# Substitutions in a minibinder against an IrrE N-terminal-like domain

The binder covers a surface formed by several β-strands and their adjoining loops on an IrrE N-terminal-like domain-containing protein from Orenia metallireducens. Aromatic and aliphatic side chains lie there among polar groups and stretches of accessible backbone. All structures and binding effects described here, however credible, come from computation and not from measurement.

Target sequence: MRRIKHAEIEARRFLAEHRLSLPLNLEEVAKLLDTKITYASFQGDGAILYKGNKYNLIIANKNQELGQLRFNIAHEISHCLLKHEGTFFHTHPGNDKPIYEKCADTCASELLIPRLELKRKYPLFNGDVKKLKKHFMVSEKAMVTKLQILNLSYTNTFYR

Starting binder, 64 residues: MSIKAQLRELKIKAESLKEKDPKMANTLDQIIDSFLESDEPDLDEDIVEFLDEIIDYYFRKNSQ

Modelled complex:
Amino acid sequence: MRRIKHAEIEARRFLAEHRLSLPLNLEEVAKLLDTKITYASFQGDGAILYKGNKYNLIIANKNQELGQLRFNIAHEISHCLLKHEGTFFHTHPGNDKPIYEKCADTCASELLIPRLELKRKYPLFNGDVKKLKKHFMVSEKAMVTKLQILNLSYTNTFYR
Amino acid sequence: MSIKAQLRELKIKAESLKEKDPKMANTLDQIIDSFLESDEPDLDEDIVEFLDEIIDYYFRKNSQ
Repeated sequence: MRRIKHAEIEARRFLAEHRLSLPLNLEEVAKLLDTKITYASFQGDGAILYKGNKYNLIIANKNQELGQLRFNIAHEISHCLLKHEGTFFHTHPGNDKPIYEKCADTCASELLIPRLELKRKYPLFNGDVKKLKKHFMVSEKAMVTKLQILNLSYTNTFYR
Repeated sequence: MSIKAQLRELKIKAESLKEKDPKMANTLDQIIDSFLESDEPDLDEDIVEFLDEIIDYYFRKNSQ
């Protein structure tokens, strides 16, 4: 089964279908998927998704850097977009479907850092990770991971 | 009833989950406390309804 590739394709299709611009507005995406986003402080990293009968609810842990917070939200949104079966989803390990988590990561990465837009911006920023991550409003980890997947070289200006 | 009064009732309900699912009960308790301590009134009755549904889900999950 090509579930990982399918997750990437679905993310790309979703962005095009709804004509969503970058940097991605996660509140708009959530609305399109009948999902509310709320913020709380709690132990652990990440977010929680509950798929309700009428609406879905994401409770995002607000004690994160913005890029990580946006990825955590996009990850839970991706469970909704990919129509993953289940009522309750965590960003923590231990759920029954590790493939769902990998697909959600892939979908979230494509939603926040679309392959075509990255290829377009990459030469304009000369592969500078600091400029690229600011453009997409993502963490350095997410940005570097996407560049590595695409086999694109980069400069890391993180150490002044 | 105010949103914060409803949240306080939910906190009591979530505490009763502690014997069945202590990890989730603690997480829900922290989330509710976070909402109760918030100065921002962006919370609405939908959030209270969802939290109630989450607590009920975990009671059912642990009931067999």

The binder's helix 2 lies along target residues 38–43, with binder I31 against target A40, F42 and I59. Helix 3 runs past target L57, Y50 and F88. Between these helices, binder D44 forms a salt bridge with target K36. Each design makes one substitution in the binder and is compared with the incumbent, the best design so far, which is initially the starting sequence.

## Design 1: S34T

S34T, in helix 2, is expected to leave affinity about the same. Serine lies against target A40 and S41 and hydrogen-bonds to the S41 backbone. Threonine fits less closely against S41 but keeps that bond and the A40 contact, so the extra methyl group seems merely tolerated.

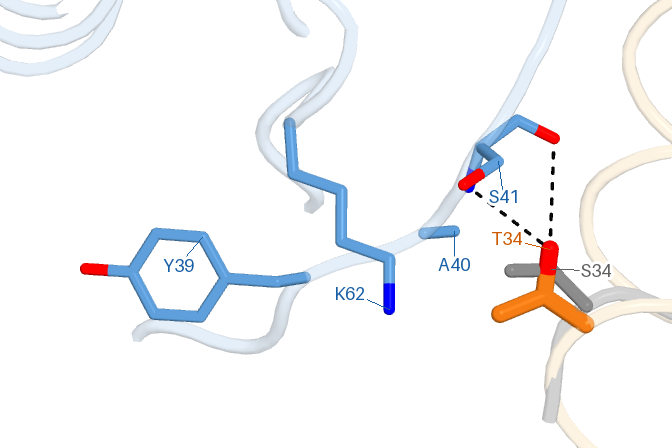
S34T near target Y39, A40, S41 and K62, with the old side chain in gray, the new one in orange and target residues in blue. Here and below, any dashes link polar atoms that lie close in one sampled model; the text goes by what most predictions agree on, which may be fewer bonds.

## Design 2: F35Y

With F35Y, also in helix 2, the binder is about as likely to bind, by the model. Phenylalanine rests against target T38 and A40. Tyrosine retains both, reaches target Y39 and hydrogen-bonds to T38, yet these additions bring no evident advantage.

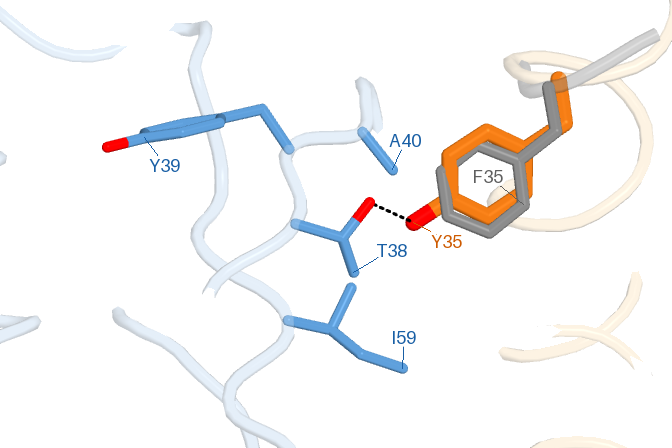
F35Y with target T38, Y39, A40 and I59.

## Design 3: L43Q

No appreciable change in affinity is predicted for L43Q. The position is in the loop between helices 2 and 3, where neither leucine nor glutamine maintains contact with the target, which probably explains the indifference.

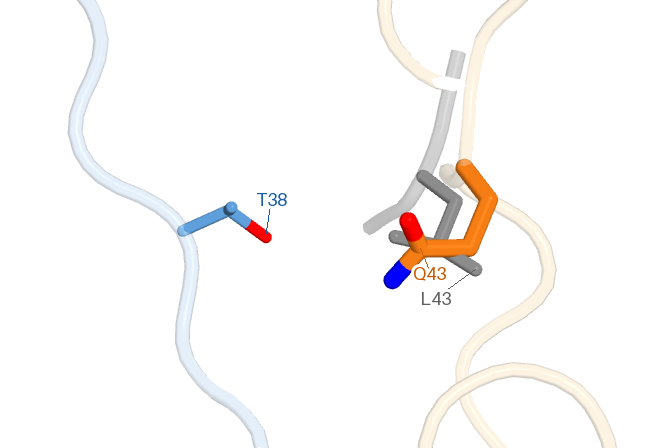
L43Q with target T38.

## Design 4: E53G

E53G, in helix 3, leaves the modelled likelihood of binding essentially unchanged. Glutamate leans against target Y50, whereas glycine only grazes it. Since removing the side chain has no evident cost, that contact appears dispensable in this design.

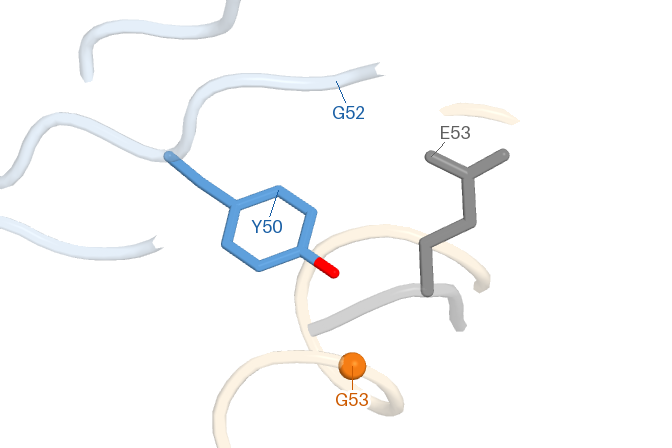
E53G with target Y50 and G52.

## Design 5: F35Q

Expected affinity holds steady with F35Q. Glutamine gives up the ring's contacts with target T38 and A40 and hydrogen-bonds to the backbone of target Y39, while binder S34 loosens against target S41. The new polar interaction may roughly offset the lost packing.

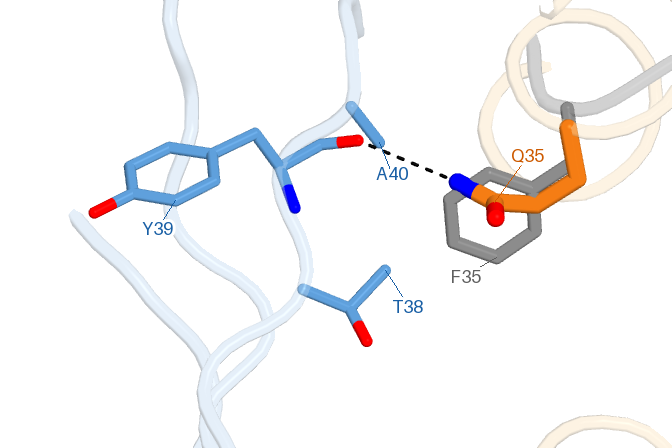
F35Q with target T38, Y39 and A40.

## Design 6: Y57R

Y57R, late in helix 3, makes binding neither more nor less likely, by the model. The binder's tyrosine spans target Y50, T87 and F88, but arginine keeps only T87. Those aromatic contacts apparently contribute less than their extent suggests.

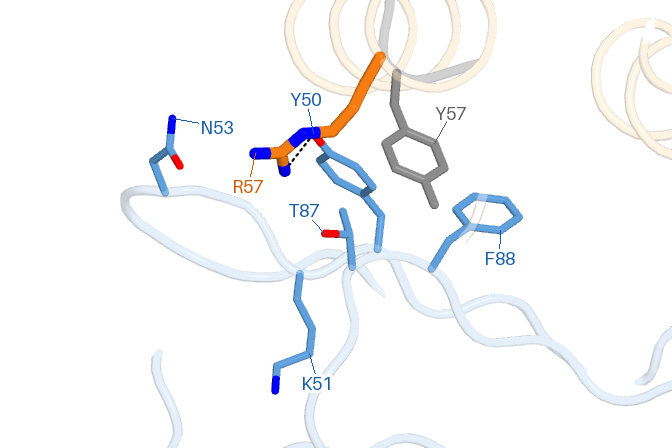
Y57R with target Y50, T87 and F88.

## Design 7: I47Q

I47Q, early in helix 3, is expected to have little effect on affinity. Isoleucine touches target T38, whereas glutamine lies against target Y55 and L57. The backbone of binder D42 gains a hydrogen bond to target T38, and binder F50 reaches target G52. The interface seems to rearrange without net benefit.

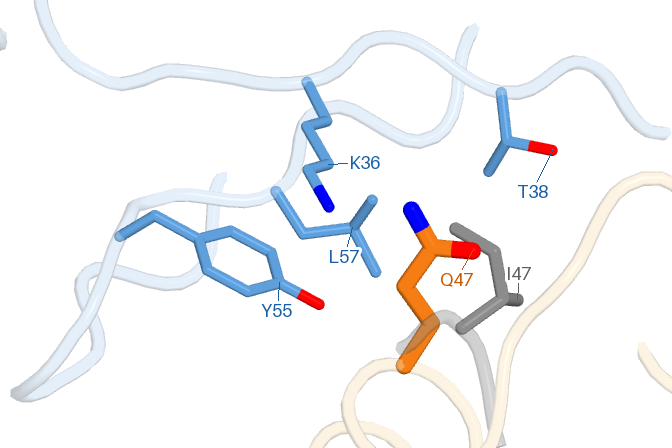
I47Q with target K36, T38, Y55 and L57.

## Design 8: Y57M

By the model, Y57M is about as likely to bind as the incumbent. Methionine retains the tyrosine's contact with target F88 but loses target Y50 and T87. As arginine keeps a different partner with the same outcome, no one of these contacts looks essential.

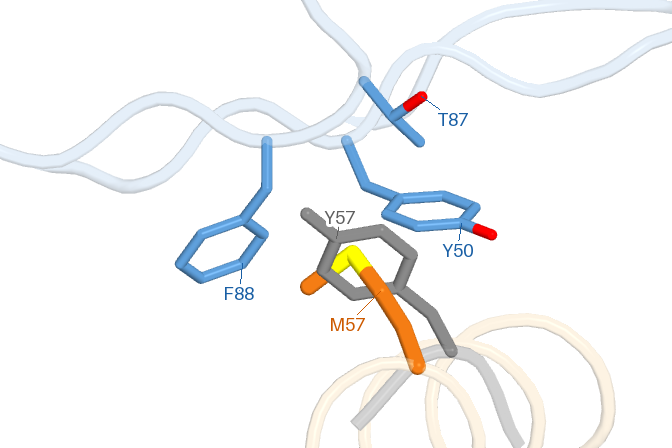
Y57M with target Y50, T87 and F88.

## Design 9: Q30L

Predicted affinity hardly moves with Q30L in helix 2. Both side chains lie against target F42 and Q43, but only glutamine hydrogen-bonds to the Q43 backbone. Either the bond is worth little or leucine's greater hydrophobicity compensates for it.

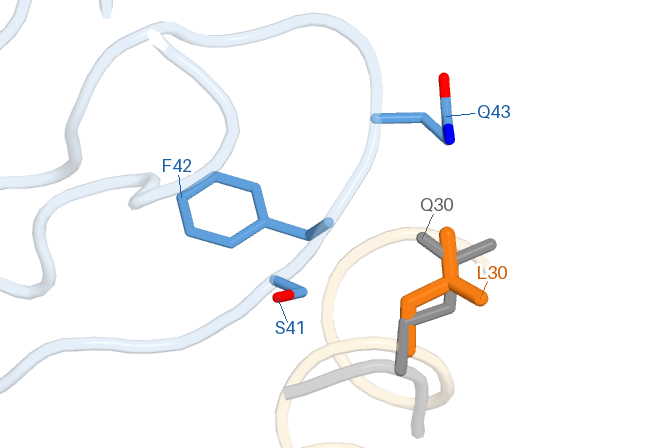
Q30L with target S41, F42 and Q43.

## Design 10: E53W

E53W is expected to reduce affinity. Tryptophan preserves glutamate's contact with target Y50 and extends to target T87, so lost contact does not explain the result. Given that glycine is tolerated, a large hydrophobic side chain may be awkward to accommodate here. The incumbent keeps E53.

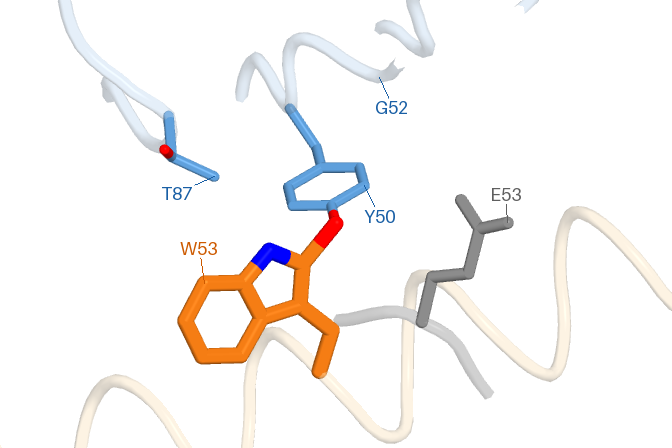
E53W with target Y50, G52 and T87.

## Design 11: S34E

S34E makes the binder less likely to bind, by the model. Glutamate keeps the contact with target A40 and the bond to the target S41 backbone, loses serine's close fit against S41, and adds a salt bridge to target K62. Threonine loses the same fit harmlessly, so length or charge is the likelier difficulty. A solvent-accessible salt bridge often fails to repay the cost of desolvating and ordering its partners. S34 stays.

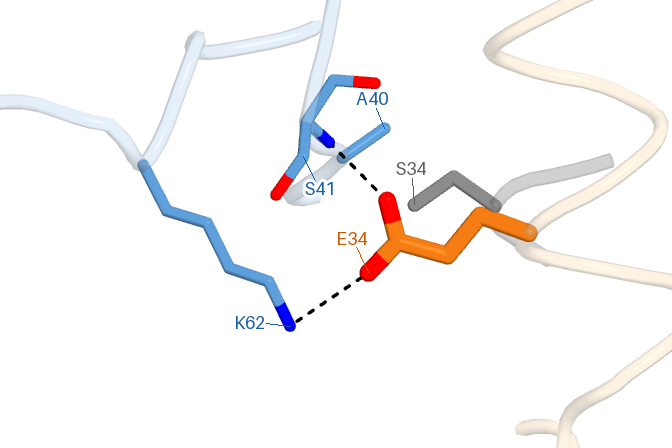
S34E with target A40, S41 and K62.

## Design 12: F35H

F35H is expected to enhance affinity. Histidine loses phenylalanine's contact with target A40, but remains against target T38 and hydrogen-bonds to it. The bond alone is an insufficient explanation, because tyrosine also makes one, and glutamine shows that polarity is not enough. A compact ring that both packs and bonds may suit the small, partly polar threonine best. This design becomes the incumbent, and H35 is carried forward.

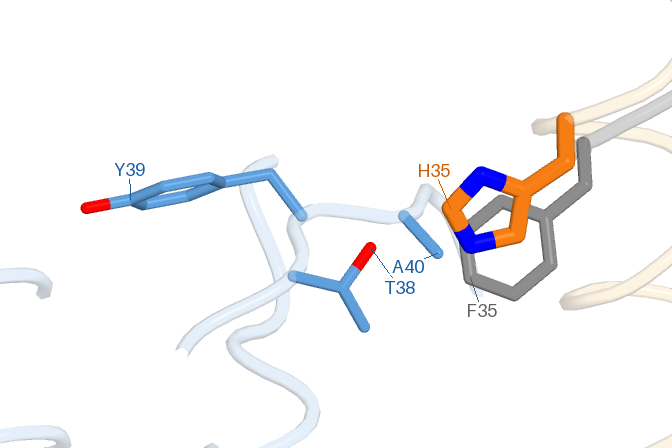
F35H with target T38, Y39 and A40.

## Design 13: I54F

A large reduction in affinity is expected from I54F in helix 3. In the new incumbent, isoleucine sits against target Y50 and F88. Phenylalanine keeps F88 but exchanges Y50 for target I48.

The effects spread. Binder E53 loses its hydrogen bond to target Y50, binder F50 leaves target N56, and binder S34 loosens against target S41. Binder D46 gains contact with target Y55, and binder Y58 bonds to target H90, but these do not compensate. The pattern suggests that the ring is too large for the site and shifts the binder. I54 is retained.

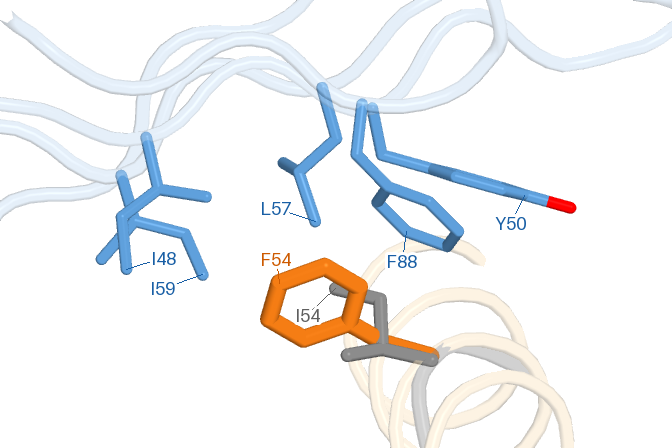
I54F with target I48, Y50, L57, I59 and F88.

## Design 14: E53I

The binder carrying E53I is less likely to bind, by the model. Isoleucine still touches target Y50 but cannot make the incumbent's hydrogen bond to it. That loss may matter, although glycine, tested before F35H, is tolerated without any such bond. Together with tryptophan, the result suggests that hydrophobic bulk is unwelcome here, and E53 remains.

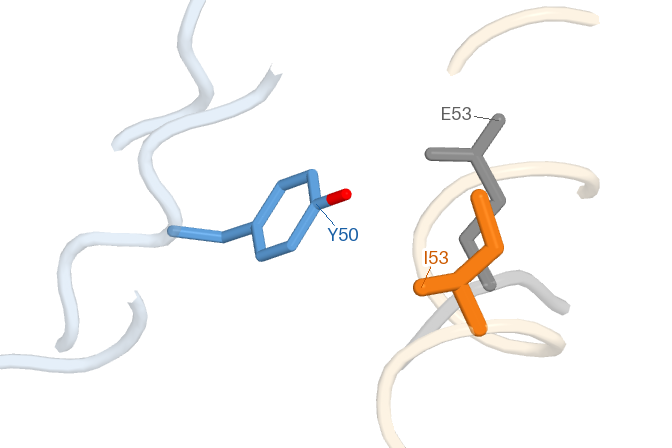
E53I with target Y50.

## Design 15: F50L

F50L, in helix 3, is expected to enhance affinity. The binder's phenylalanine contacts target Y50, Y55, N56 and L57, and leucine keeps all but N56. The gains appear in its neighbours: binder I47 now reaches target K36 and L57, and binder L51 also meets target L57. The smaller side chain plausibly lets the helix settle closer to the strands. This design, with both H35 and L50, becomes the incumbent.

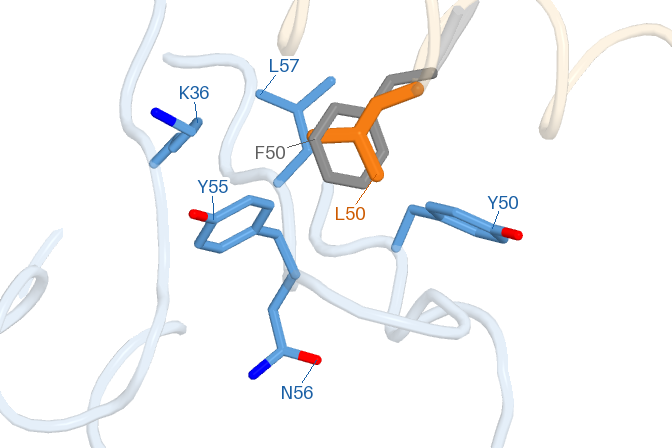
F50L with target K36, Y50, Y55, N56 and L57.

## Design 16: S34T

Introduced into this incumbent, S34T again leaves expected affinity about level. Threonine matches serine's contact with target A40 and its bond to the target S41 backbone. Binder T27 gains contact with target F42, while binder H35 trades its packing against target T38 for a bond to the target Y39 backbone. These shifts seem to balance, and serine is kept.

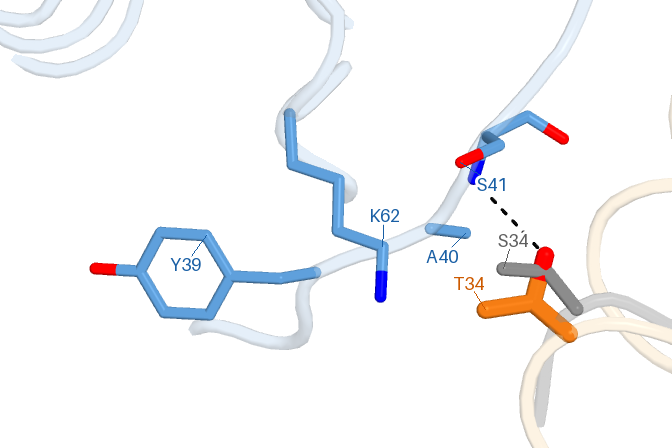
S34T with target Y39, A40, S41 and K62.

## Design 17: N26T

The model finds binding about equally likely with N26T. Although the position belongs to helix 2, neither asparagine nor threonine engages the target persistently, so the exchange has little opportunity to alter the interface.

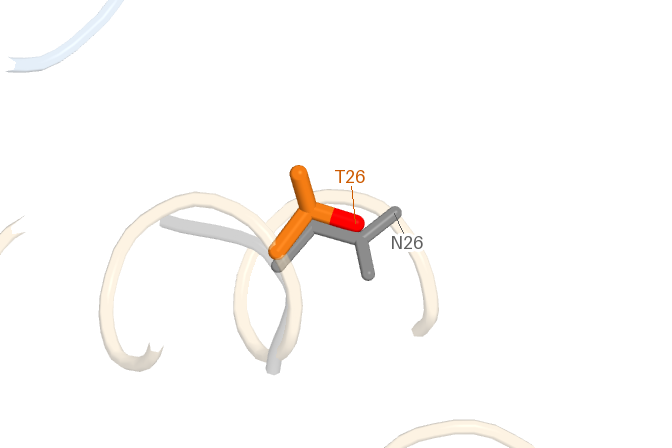
N26T, with no target residue close enough to be drawn.

## Design 18: L51F

L51F, in helix 3, is expected neither to enhance nor to reduce affinity noticeably. Leucine touches target L57, and phenylalanine additionally reaches target I59. There appears to be room for a ring here but no reward for it, and L51 is kept.

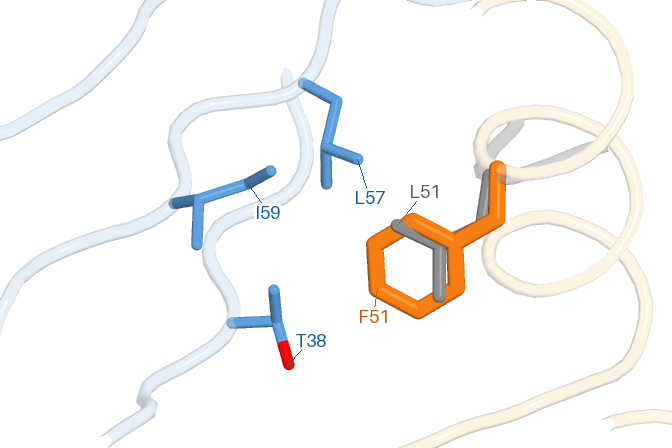
L51F with target T38, L57 and I59.

## The resulting binder

The best design overall is design 15, which carries F35H and F50L. By the model, it is far more likely to bind than the starting sequence, and its interface is predicted with confidence.

Final sequence: MSIKAQLRELKIKAESLKEKDPKMANTLDQIIDSHLESDEPDLDEDIVELLDEIIDYYFRKNSQ

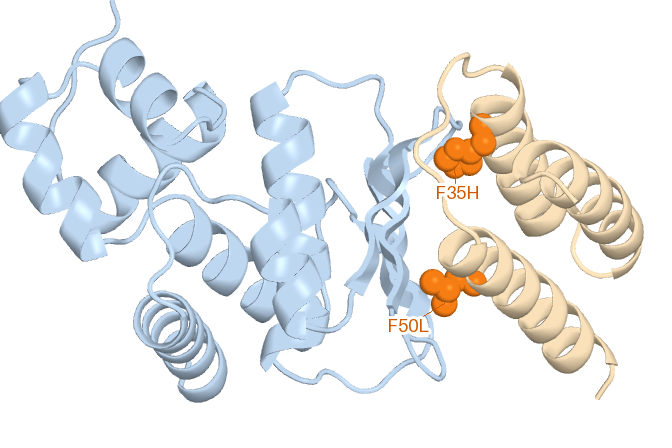
The final complex, with the target in pale blue, the binder in pale orange and the side chains that differ from the start as orange spheres.

## What the target wants from a binder

Along target residues 38–43, the predictions favor compact side chains able to hydrogen-bond: histidine at binder position 35, facing target T38, and serine or threonine at binder position 34, bonded to the target S41 backbone. Binder I31 supplies hydrophobic contact with target A40, F42 and I59, and binder D44 and D46 pair with target K36, though none of these three binder positions is tested by substitution.

Across target Y50, Y55, L57 and F88, the predictions favor medium-sized aliphatic residues. Leucine is preferred to phenylalanine at binder position 50, and isoleucine is strongly preferred to it at 54, with binder I47 and L51 filling in around target L57. Binder positions 30, 47, 51 and 57 accept the alternatives tried, as do 26 and 43, which lack lasting target contact.

The choices to avoid, on these predictions, are phenylalanine at binder position 54 above all, hydrophobic bulk at 53 and glutamate at 34. An added contact or salt bridge is no guarantee of higher computed affinity, and both favorable substitutions replace a phenylalanine with something smaller.